Antibody variants against a Paucilactobacillus chorismate mutase domain

An asparagine where a loop meets a helix marks this site on the chorismate mutase domain-containing protein from Paucilactobacillus: both chains of the starting antibody Fv converge on it. All structures here are computed, and every statement about binding is a prediction drawn from the modeled interface, not a measurement.

Target sequence: MDELRAQINECDDQIMQALDHRFQIVRQVSRYKRDHQMPVRQNKRMEALVARLSQQYGGQNISAEFVEQLYQVIMEHAIDLEEQTIGQED

Starting Fv: VH: QVQLRESGPGLVKPSQTLSLTCTVSGDSIIKELQSWNWIRQRPGRGLEWIGYILYNGYAFYNPSLRSRIAISLETAKNQLSLRLSSVSAADTAIYYCARTREIIGRGESAVFIDFWGQGTLVTVSS VL: DIQMTQSPSSLSASVGDRVTITCRASHNILSYLNWYQQKPGKAPKLLIYAASRLQSGVPSRFSGSGSRTDFTLTISSLQPEDFAAYYCQQNPFLQVTFGQGTRLEIK

The predicted pose of the binder on its target:
């Protein structure tokens, strides 16, 4: 039991570290796009990402619905970070 | 010059599966930066999105209908289809197919529906 | 899920009036909001995309504004042919949501 709980804790740490790193990259990309007047979002590219991840990781432990819901939350947070970056310029 | 035309039975009995086809002419359904929707409008009600399908065949569905919907492509015929299972009177509606485009411009992109079919009425009745 | 609240649900106005219809999103959708017009017995037609961009062929009396969660469609001088239902629609990604619609009647 304790070994399984320790393994879950390690997975949780890895998840949070990957998310934090992803959002650091989102901030850098947002600054670059602002500085070069590039579009912040490309919806069809993001839809293709979710489709690929659902196909690649979908199975017994992860449903397509789960991937879609997870990335909805991730992208909502990314939008908030992008707004903060653009708002700071003003 | 893109045209969309919905077709299928106008009457479906309760508990059966509603099946519709959308035929697209004047453009290909397998292009990037676009997706293909099913949208319906129940009598006296507003527009309700059912789902959309990407050119690679992956579909996104309205969560409230997800368990009953299947959208698919038939690329050889330049068509998309809708299947809605276990229908009831609440599924009586005009059904539209529609194209969404993404335009990527300087500083911002845009995503919108630019072409709609004429719609087809499906009545669910005993 | 993203909810779209559109108001008013119905509106009566005279030719020449300025008409304003609002749409509120439950989440930040940036400027990914579109406006559609639907005349009786017809399919919807795109008016405004990206919150404020006018579709080709749409009269200049139509305009859109707003960002994030609060959006407005304005008709600056109402014409008889503007009798229709109007819908806002968001499409940030993965989902499409329409507002409940506004029925505009011309006196």
């Amino acid at each position: 039991m304790d070994e399984l709980r320790a393994q879950i804790n390690e997975c949780d740490d890895q998840i949070m570290q990957a998310l934090d790193h992803r959002f650091q990259i989102v901030r850098q990309v947002s600054r670059y796009k602002r500085d070069h007047q590039m579009p912040v979002r490309q919806n069809k590219r993001m839809e293709a990402l979710v489709a690929r991840l659902s196909q690649q990781y979908g199975g017994q432990n992860i449903s397509a619905e789960f991937v879609e819901q997870l990335y909805q939350v991730i992208m909502e947070h990314a939008i908030d970070l992008e707004e903060q970056t653009i708002g700071q310029e003003d | 010059q893109v045209q969309l035309r919905e077709s299928g039975p106008g009457l479906v009995k309760p508990s059966q599966t509603l099946s519709l086809t959308c035929t697209v002419s004047g453009d290909s359904i397998i292009k990037e930066l676009q997706s293909w929707n099913w949208i319906r409008q129940r009598p006296g009600r507003g527009l309700e999105w059912i789902g959309y399908i990407l050119y690679n065949g992956y579909a996104f569905y309205n969560p409230s209908l997800r368990s009953r919907i299947a959208i698919s492509l038939e690329t050889a015929k330049n068509q998309l289809s809708l299947r809605l299972s276990s229908v009831s009177a609440a599924d009586t509606a005009i059904y539209y197919c529609a194209r969404t485009r993404e335009i990527i411009g300087r500083g911002e992109s845009a995503v919108f529906i630019d072409f709609w079919g004429q719609g087809t009425l499906v009545t669910v009745s005993s | 899920d993203i909810q779209m609240t559109q108001s008013p649900s119905s509106l009566s106005a005279s030719v020449g009036d300025r008409v304003t219809i609002t749409c509120r999103a439950s989440h930040n959708i940036l400027s990914y909001l579109n406006w559609y017009q639907q005349k009786p017995g017809k399919a919807p037609k795109l008016l405004i995309y990206a919150a404020s961009r006018l579709q080709s062929g749409v009269p200049s009396r139509f305009s859109g504004s707003g960002s994030r969660t609060d959006f407005t469609l304005t008709i600056s001088s109402l014409q008889p042919e503007d009798f229709a239902a109007y819908y806002c629609q968001q499409n940030p990604f993965l989902q499409v949501t329409f507002g409940q619609g506004t029925r505009l009647e011309i006196k």

Binder residues are marked HC (heavy chain) or LC (light chain); unmarked residues belong to the target. Numbering runs sequentially along each chain. Initially, CDR-H3 and CDR-L3 meet at Asn43, while CDR-H2 covers Glu47. Each variant is compared with the parent sequence, the best design up to that point.

1. With HC F60Y, LC Y32T and LC F93T, predicted affinity falls sharply. In the parent sequence, HC Phe60 covers Glu47, Val50 and Glu68, LC Tyr32 leans on Arg41, and LC Phe93 lies against Asn43, Met46, Gln72 and Met75. The variant cannot be placed reliably, perhaps because small threonines cannot fill the space of aromatic rings.

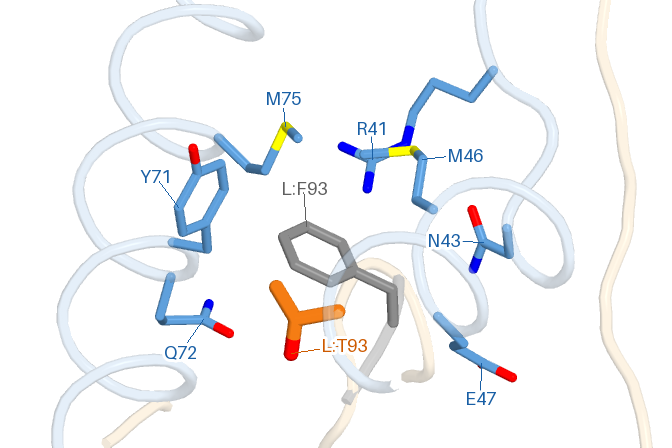
LC F93T overlaid on the parent pose near Asn43, Met46 and Met75, with the old side chain gray, the new one orange and target residues blue. Here and below, any dashes link polar atoms that lie close in one sampled model; the text follows the consensus of the predictions, so the two can differ.

2. HC Q34E, HC E108D, LC Y32K and LC P92F give a predicted gain and are carried forward. HC Asp108 forms a salt bridge with Arg41 and hydrogen-bonds to its backbone, whereas glutamate only grazed Pro39. LC Lys32 trades the Arg41 contact for a hydrogen bond to Asn43. LC Phe92 gives up a backbone bond to Asn43 but covers hydrophobic Met75 and Ile79. HC Glu34 makes no lasting contact, so the other swaps are likelier contributors.

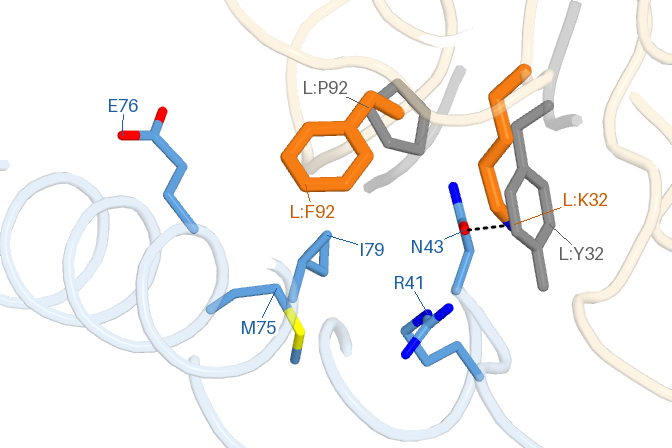
LC P92F and LC Y32K beside Arg41, Asn43, Met75 and Ile79.

3. HC E32D, F60R, G107L and S109Q together rank far worse. No dependable binding geometry emerges. Previously, HC Glu32 paired with Lys44, HC Phe60 touched Glu47 and Glu68, and HC Gly107 and HC Ser109 bonded backbone to backbone with Val40 and Arg41. Bulkier side chains may obstruct that close pairing.

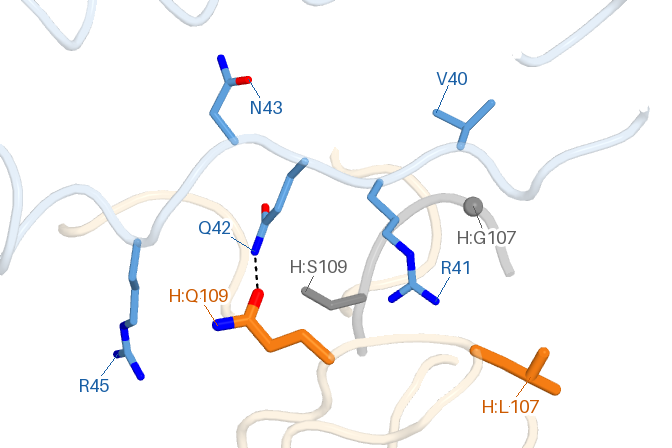
HC S109Q and HC G107L along Val40, Arg41 and Gln42.

4. HC L54K, HC E102T, HC V111A and LC N91D bring a large predicted loss. In the parent sequence, HC Glu102 hydrogen-bonds to the backbone of Asn43 and Lys44, HC Val111 and LC Asn91 also meet Asn43, and HC Leu54 rests on Glu47. The new arrangement is uncertain, but threonine is probably too short to reproduce the glutamate's bonds.

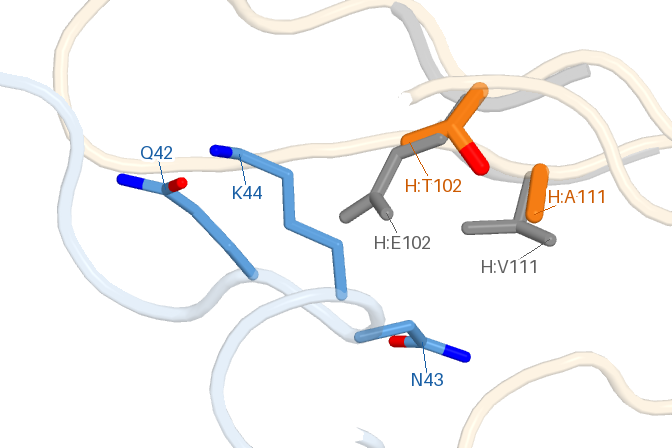
HC E102T and HC V111A overlaid on the parent pose at Gln42, Asn43 and Lys44.

5. Predicted affinity decreases with HC D108V, LC K32H and LC F92Y. Valine cannot keep the Arg41 salt bridge, histidine leaves Asn43 for Arg41, and tyrosine shifts from Met75 and Ile79 to Arg41 and Glu76. Lost charge pairing and hydrophobic cover plausibly outweigh hydrogen bonds regained elsewhere.

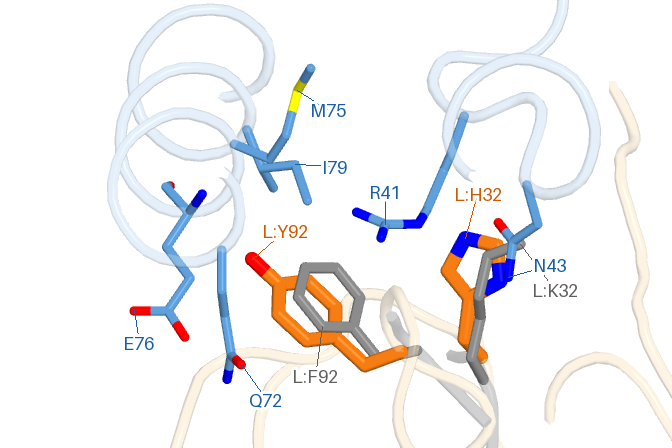
LC F92Y and LC K32H near Arg41, Asn43, Met75 and Glu76.

6. The variant carrying HC V111P, LC F93Y and LC L94S ranks far worse. Its placement is unresolved. HC Val111 had touched Asn43, LC Phe93 had nestled among Met46, Tyr71, Gln72 and Met75, and LC Leu94 had reached Met46 and Val50. Hydroxyl groups may suit this largely nonpolar patch poorly, and proline could distort CDR-H3.

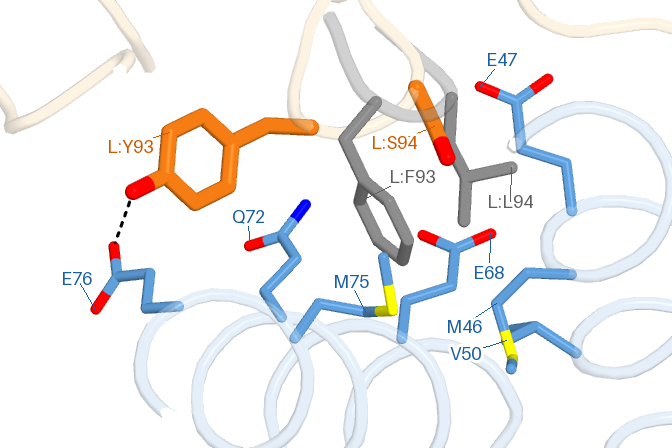
LC F93Y and LC L94S facing Met46, Val50, Gln72 and Met75.

7. Combining HC F60Y, LC N91E and LC F93I is predicted to diminish binding. HC Tyr60 adds hydrogen bonds to the backbone of Glu47 and Ala51. LC Glu91 gains a salt bridge with Lys44 but approaches the like-charged Glu47, and LC Ile93 loses the ring's contacts with Met46 and Tyr71. The new polar bonds apparently do not offset repulsion and poorer filling.

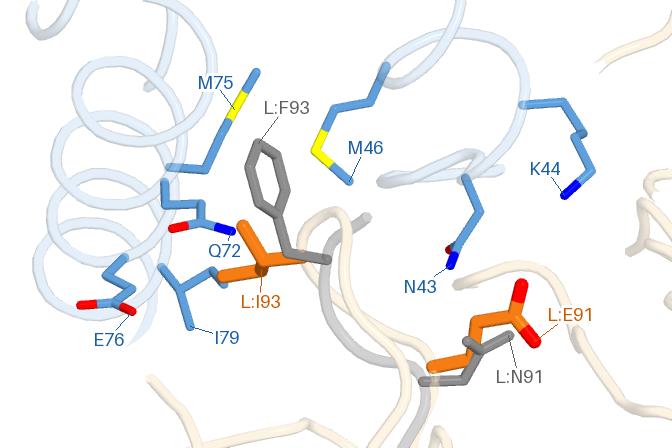
LC F93I and LC N91E near Lys44, Met46, Gln72 and Met75.

8. Predicted affinity falls steeply with HC Y52W, HC D108E and LC F93G. The model finds no reliable fit. Tryptophan lacks the hydroxyl that HC Tyr52 offers Glu47, and glycine removes the ring lying against Met46 and Met75. HC Glu108 replaces a partner of Arg41, but the starting design accommodated it, so it seems the lesser suspect.

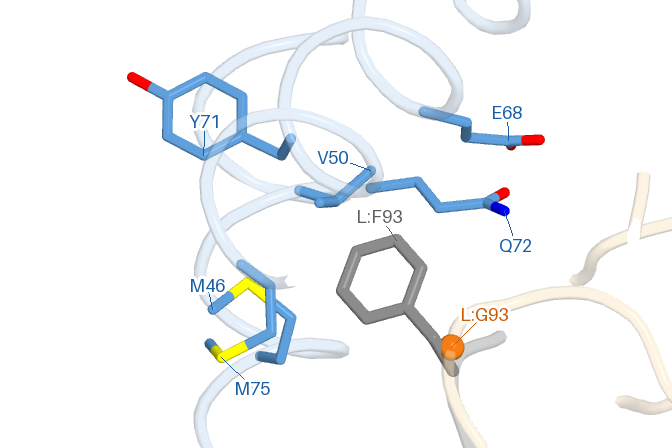
LC F93G overlaid on the parent pose among Met46, Tyr71, Gln72 and Met75.

9. HC Y58G, HC D108S and LC K32R yield a predicted loss. HC Gly58 gives up the tyrosine's hydrogen bond to Ser54 and most of its contact with Ala51, while neutral HC Ser108 releases Arg41. LC Arg32 preserves the bond to Asn43, which suggests the HC swaps cost more.

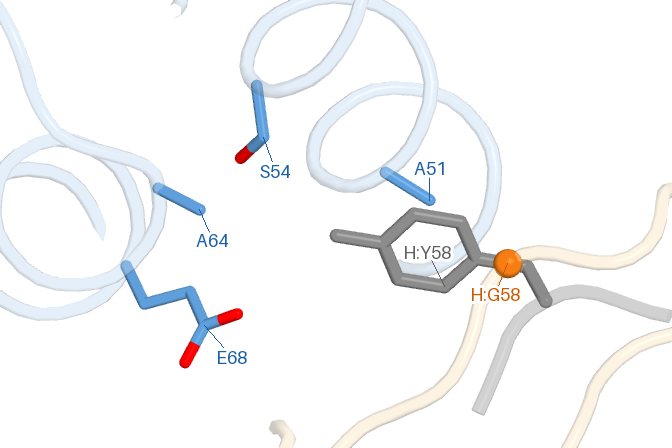
HC Y58G beside Ala51, Ser54 and Glu68.

10. With HC L33Y, HC I104S, LC L30M and LC L94D, the design ranks worse. HC Tyr33 adds contact with Arg41, LC Met30 loses it, and HC Ser104 shifts from Gln42 and Lys44 toward Val40 and Arg41. LC Asp94 replaces nonpolar contact with a negative charge beside Glu68, a likely source of repulsion.

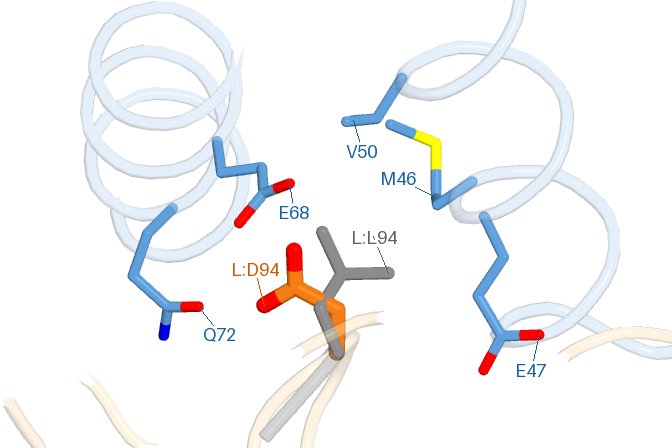
LC L94D near Glu47, Val50 and Glu68.

11. A large predicted loss follows HC Y52F, E102Y and S109A. The original residues hydrogen-bond to Glu47 and to the backbone of Arg41, Asn43 and Lys44. Each swap removes a hydroxyl or carboxylate suited to those bonds, which may explain why no convincing complex is modeled.

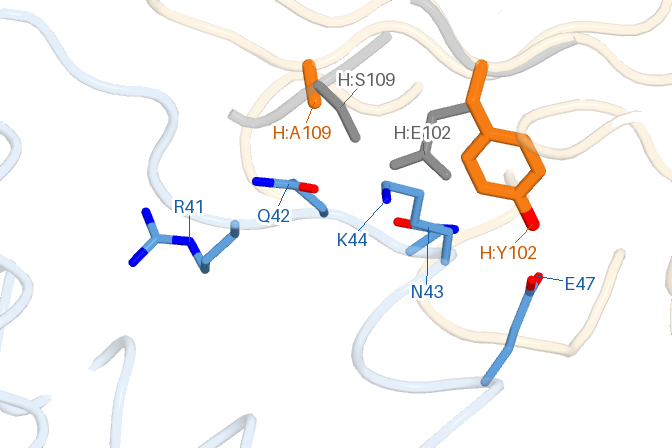
HC E102Y and HC S109A overlaid on the parent pose near Arg41, Asn43 and Lys44.

12. Predicted affinity rises with HC R101L, HC R106S and LC L94V, which join the parent sequence. HC position 101 has no persistent contact before or after, and HC Ser106 loses the hydrogen bond to Gln37. The smaller LC Val94 keeps Glu47 and Glu68 but leaves Met46 and Val50. Elsewhere, HC Phe60 reaches Val50, LC Ile2 meets Gln72, and LC Phe92 adds Glu76. The interface may settle more closely, though the swapped residues' own contacts do not explain the gain.

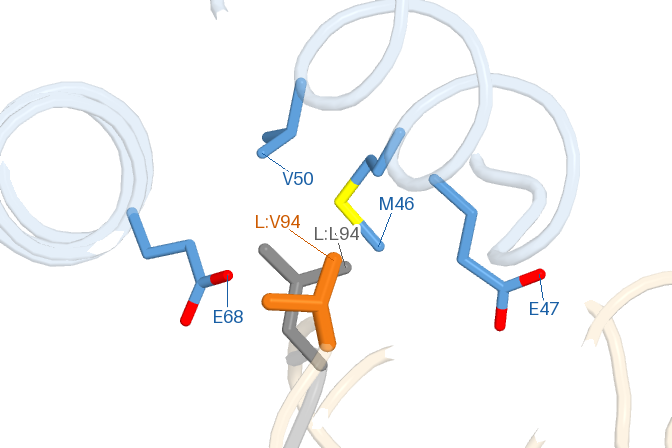
LC L94V beside Met46, Glu47, Val50 and Glu68.

13. HC Y52F, Y58F, G107T and S109T are predicted to diminish binding greatly. The variant's orientation is uncertain. HC Phe52 has no hydroxyl for Glu47, and branched threonines may disturb the backbone pairing with Val40 and Arg41. HC Tyr58 only rested against Ala51 and Gln55, so its hydroxyl probably matters less.

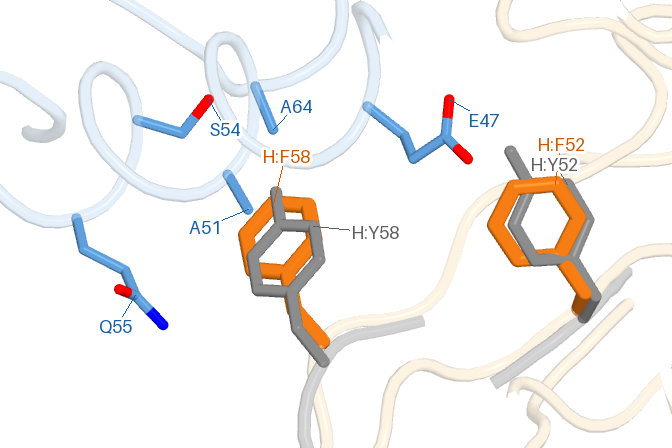
HC Y58F and HC Y52F near Glu47, Ala51 and Gln55.

14. HC L33H, HC Y52V, LC F92L and LC F93P rank far worse. No trustworthy fit results. HC Leu33 only brushed Lys44, but the other swaps strip aromatic rings from Glu47 and the patch around Met75. Proline also lacks an amide hydrogen, possibly breaking the backbone bond between LC position 93 and Asn43.

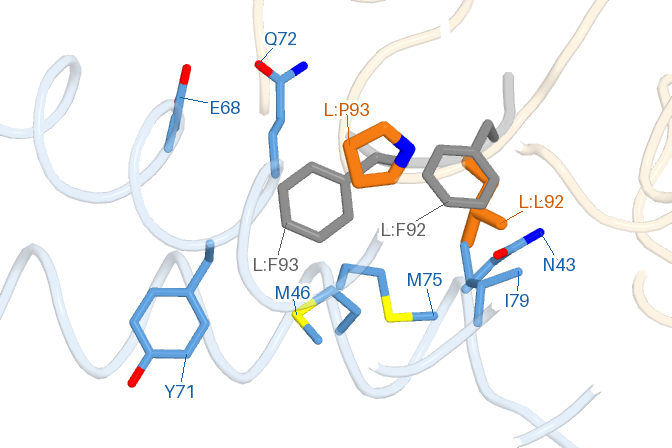
LC F93P and LC F92L facing Asn43, Met46, Met75 and Ile79.

15. Predicted affinity decreases sharply with HC E102L, S106E and G107D. The complex is poorly defined. Leucine cannot replace the glutamate's hydrogen bonds to Asn43 and Lys44. HC Ser106 made only glancing contact, but losing the adjacent glycine may strain the backbone where it pairs with Val40.

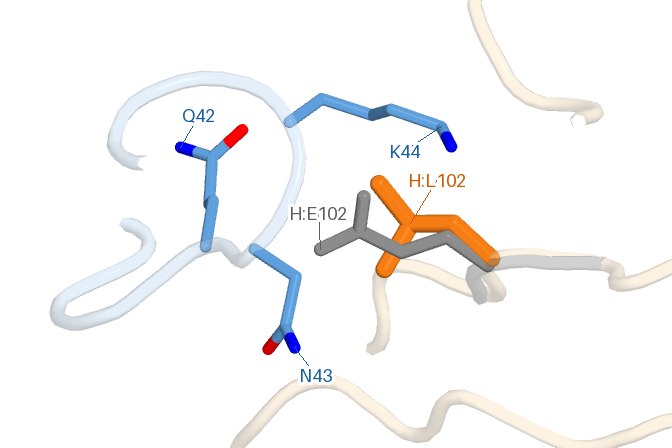
HC E102L overlaid on the parent pose at Gln42, Asn43 and Lys44.

16. HC I30T, I104V and A110V are predicted to boost binding and are retained. HC Val104 touches Pro39 and Gln42 as isoleucine did, and the other two positions still make no sustained contact. HC Asp108 gains a salt bridge with Arg34, suggesting an indirect adjustment of CDR-H3 that cannot be assigned to one swap.

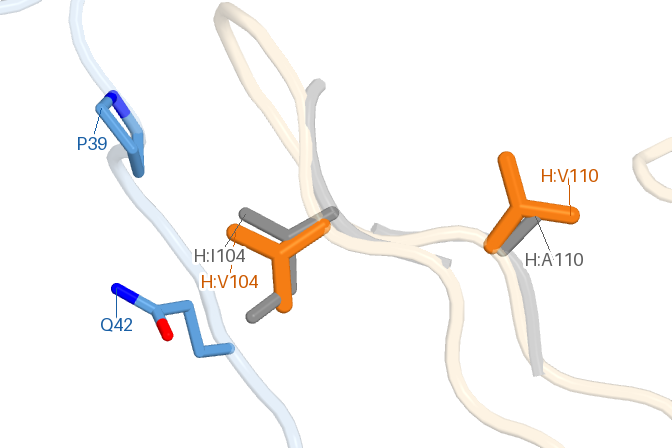
HC I104V and HC A110V with Pro39 and Gln42.

Variant 16 is the best overall, ranking far better than the start, with a confidently predicted interface.

Final Fv: VH: QVQLRESGPGLVKPSQTLSLTCTVSGDSITKELESWNWIRQRPGRGLEWIGYILYNGYAFYNPSLRSRIAISLETAKNQLSLRLSSVSAADTAIYYCARTLEIVGSGDSVVFIDFWGQGTLVTVSS VL: DIQMTQSPSSLSASVGDRVTITCRASHNILSKLNWYQQKPGKAPKLLIYAASRLQSGVPSRFSGSGSRTDFTLTISSLQPEDFAAYYCQQNFFVQVTFGQGTRLEIK

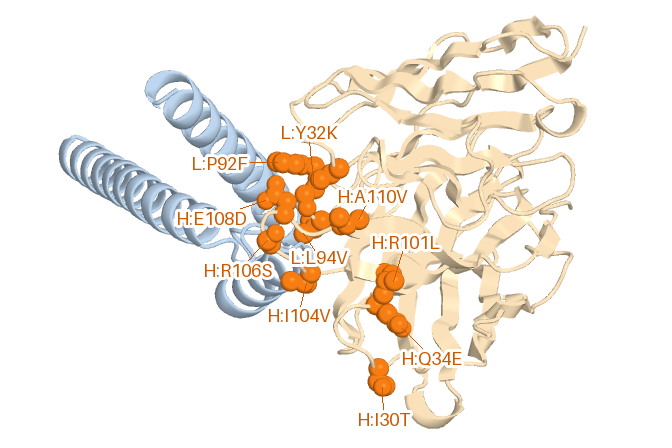
The final complex, with the target pale blue, the binder pale orange and side chains that differ from the start as orange spheres.

Because the swaps always come in groups, preferences at single positions remain inferences. Along the target loop, the predictions favor glutamate at HC 102 for the Asn43 and Lys44 backbone, aspartate at HC 108 for Arg34 and Arg41, and small HC Gly107 and HC Ser109 for backbone pairing. A long hydrogen-bond donor such as LC Lys32 suits Asn43.

On the helices, they favor phenylalanines at LC 92 and 93 over Met46, Tyr71, Met75 and Ile79, tyrosine at HC 52 for Glu47, aromatic rings at HC 58 and 60, and an aliphatic residue at LC 94. They disfavor added acidic groups near Glu47 or Glu68, extra bulk at HC 107 and 109, and smaller or more polar replacements for the CDR-L3 phenylalanines.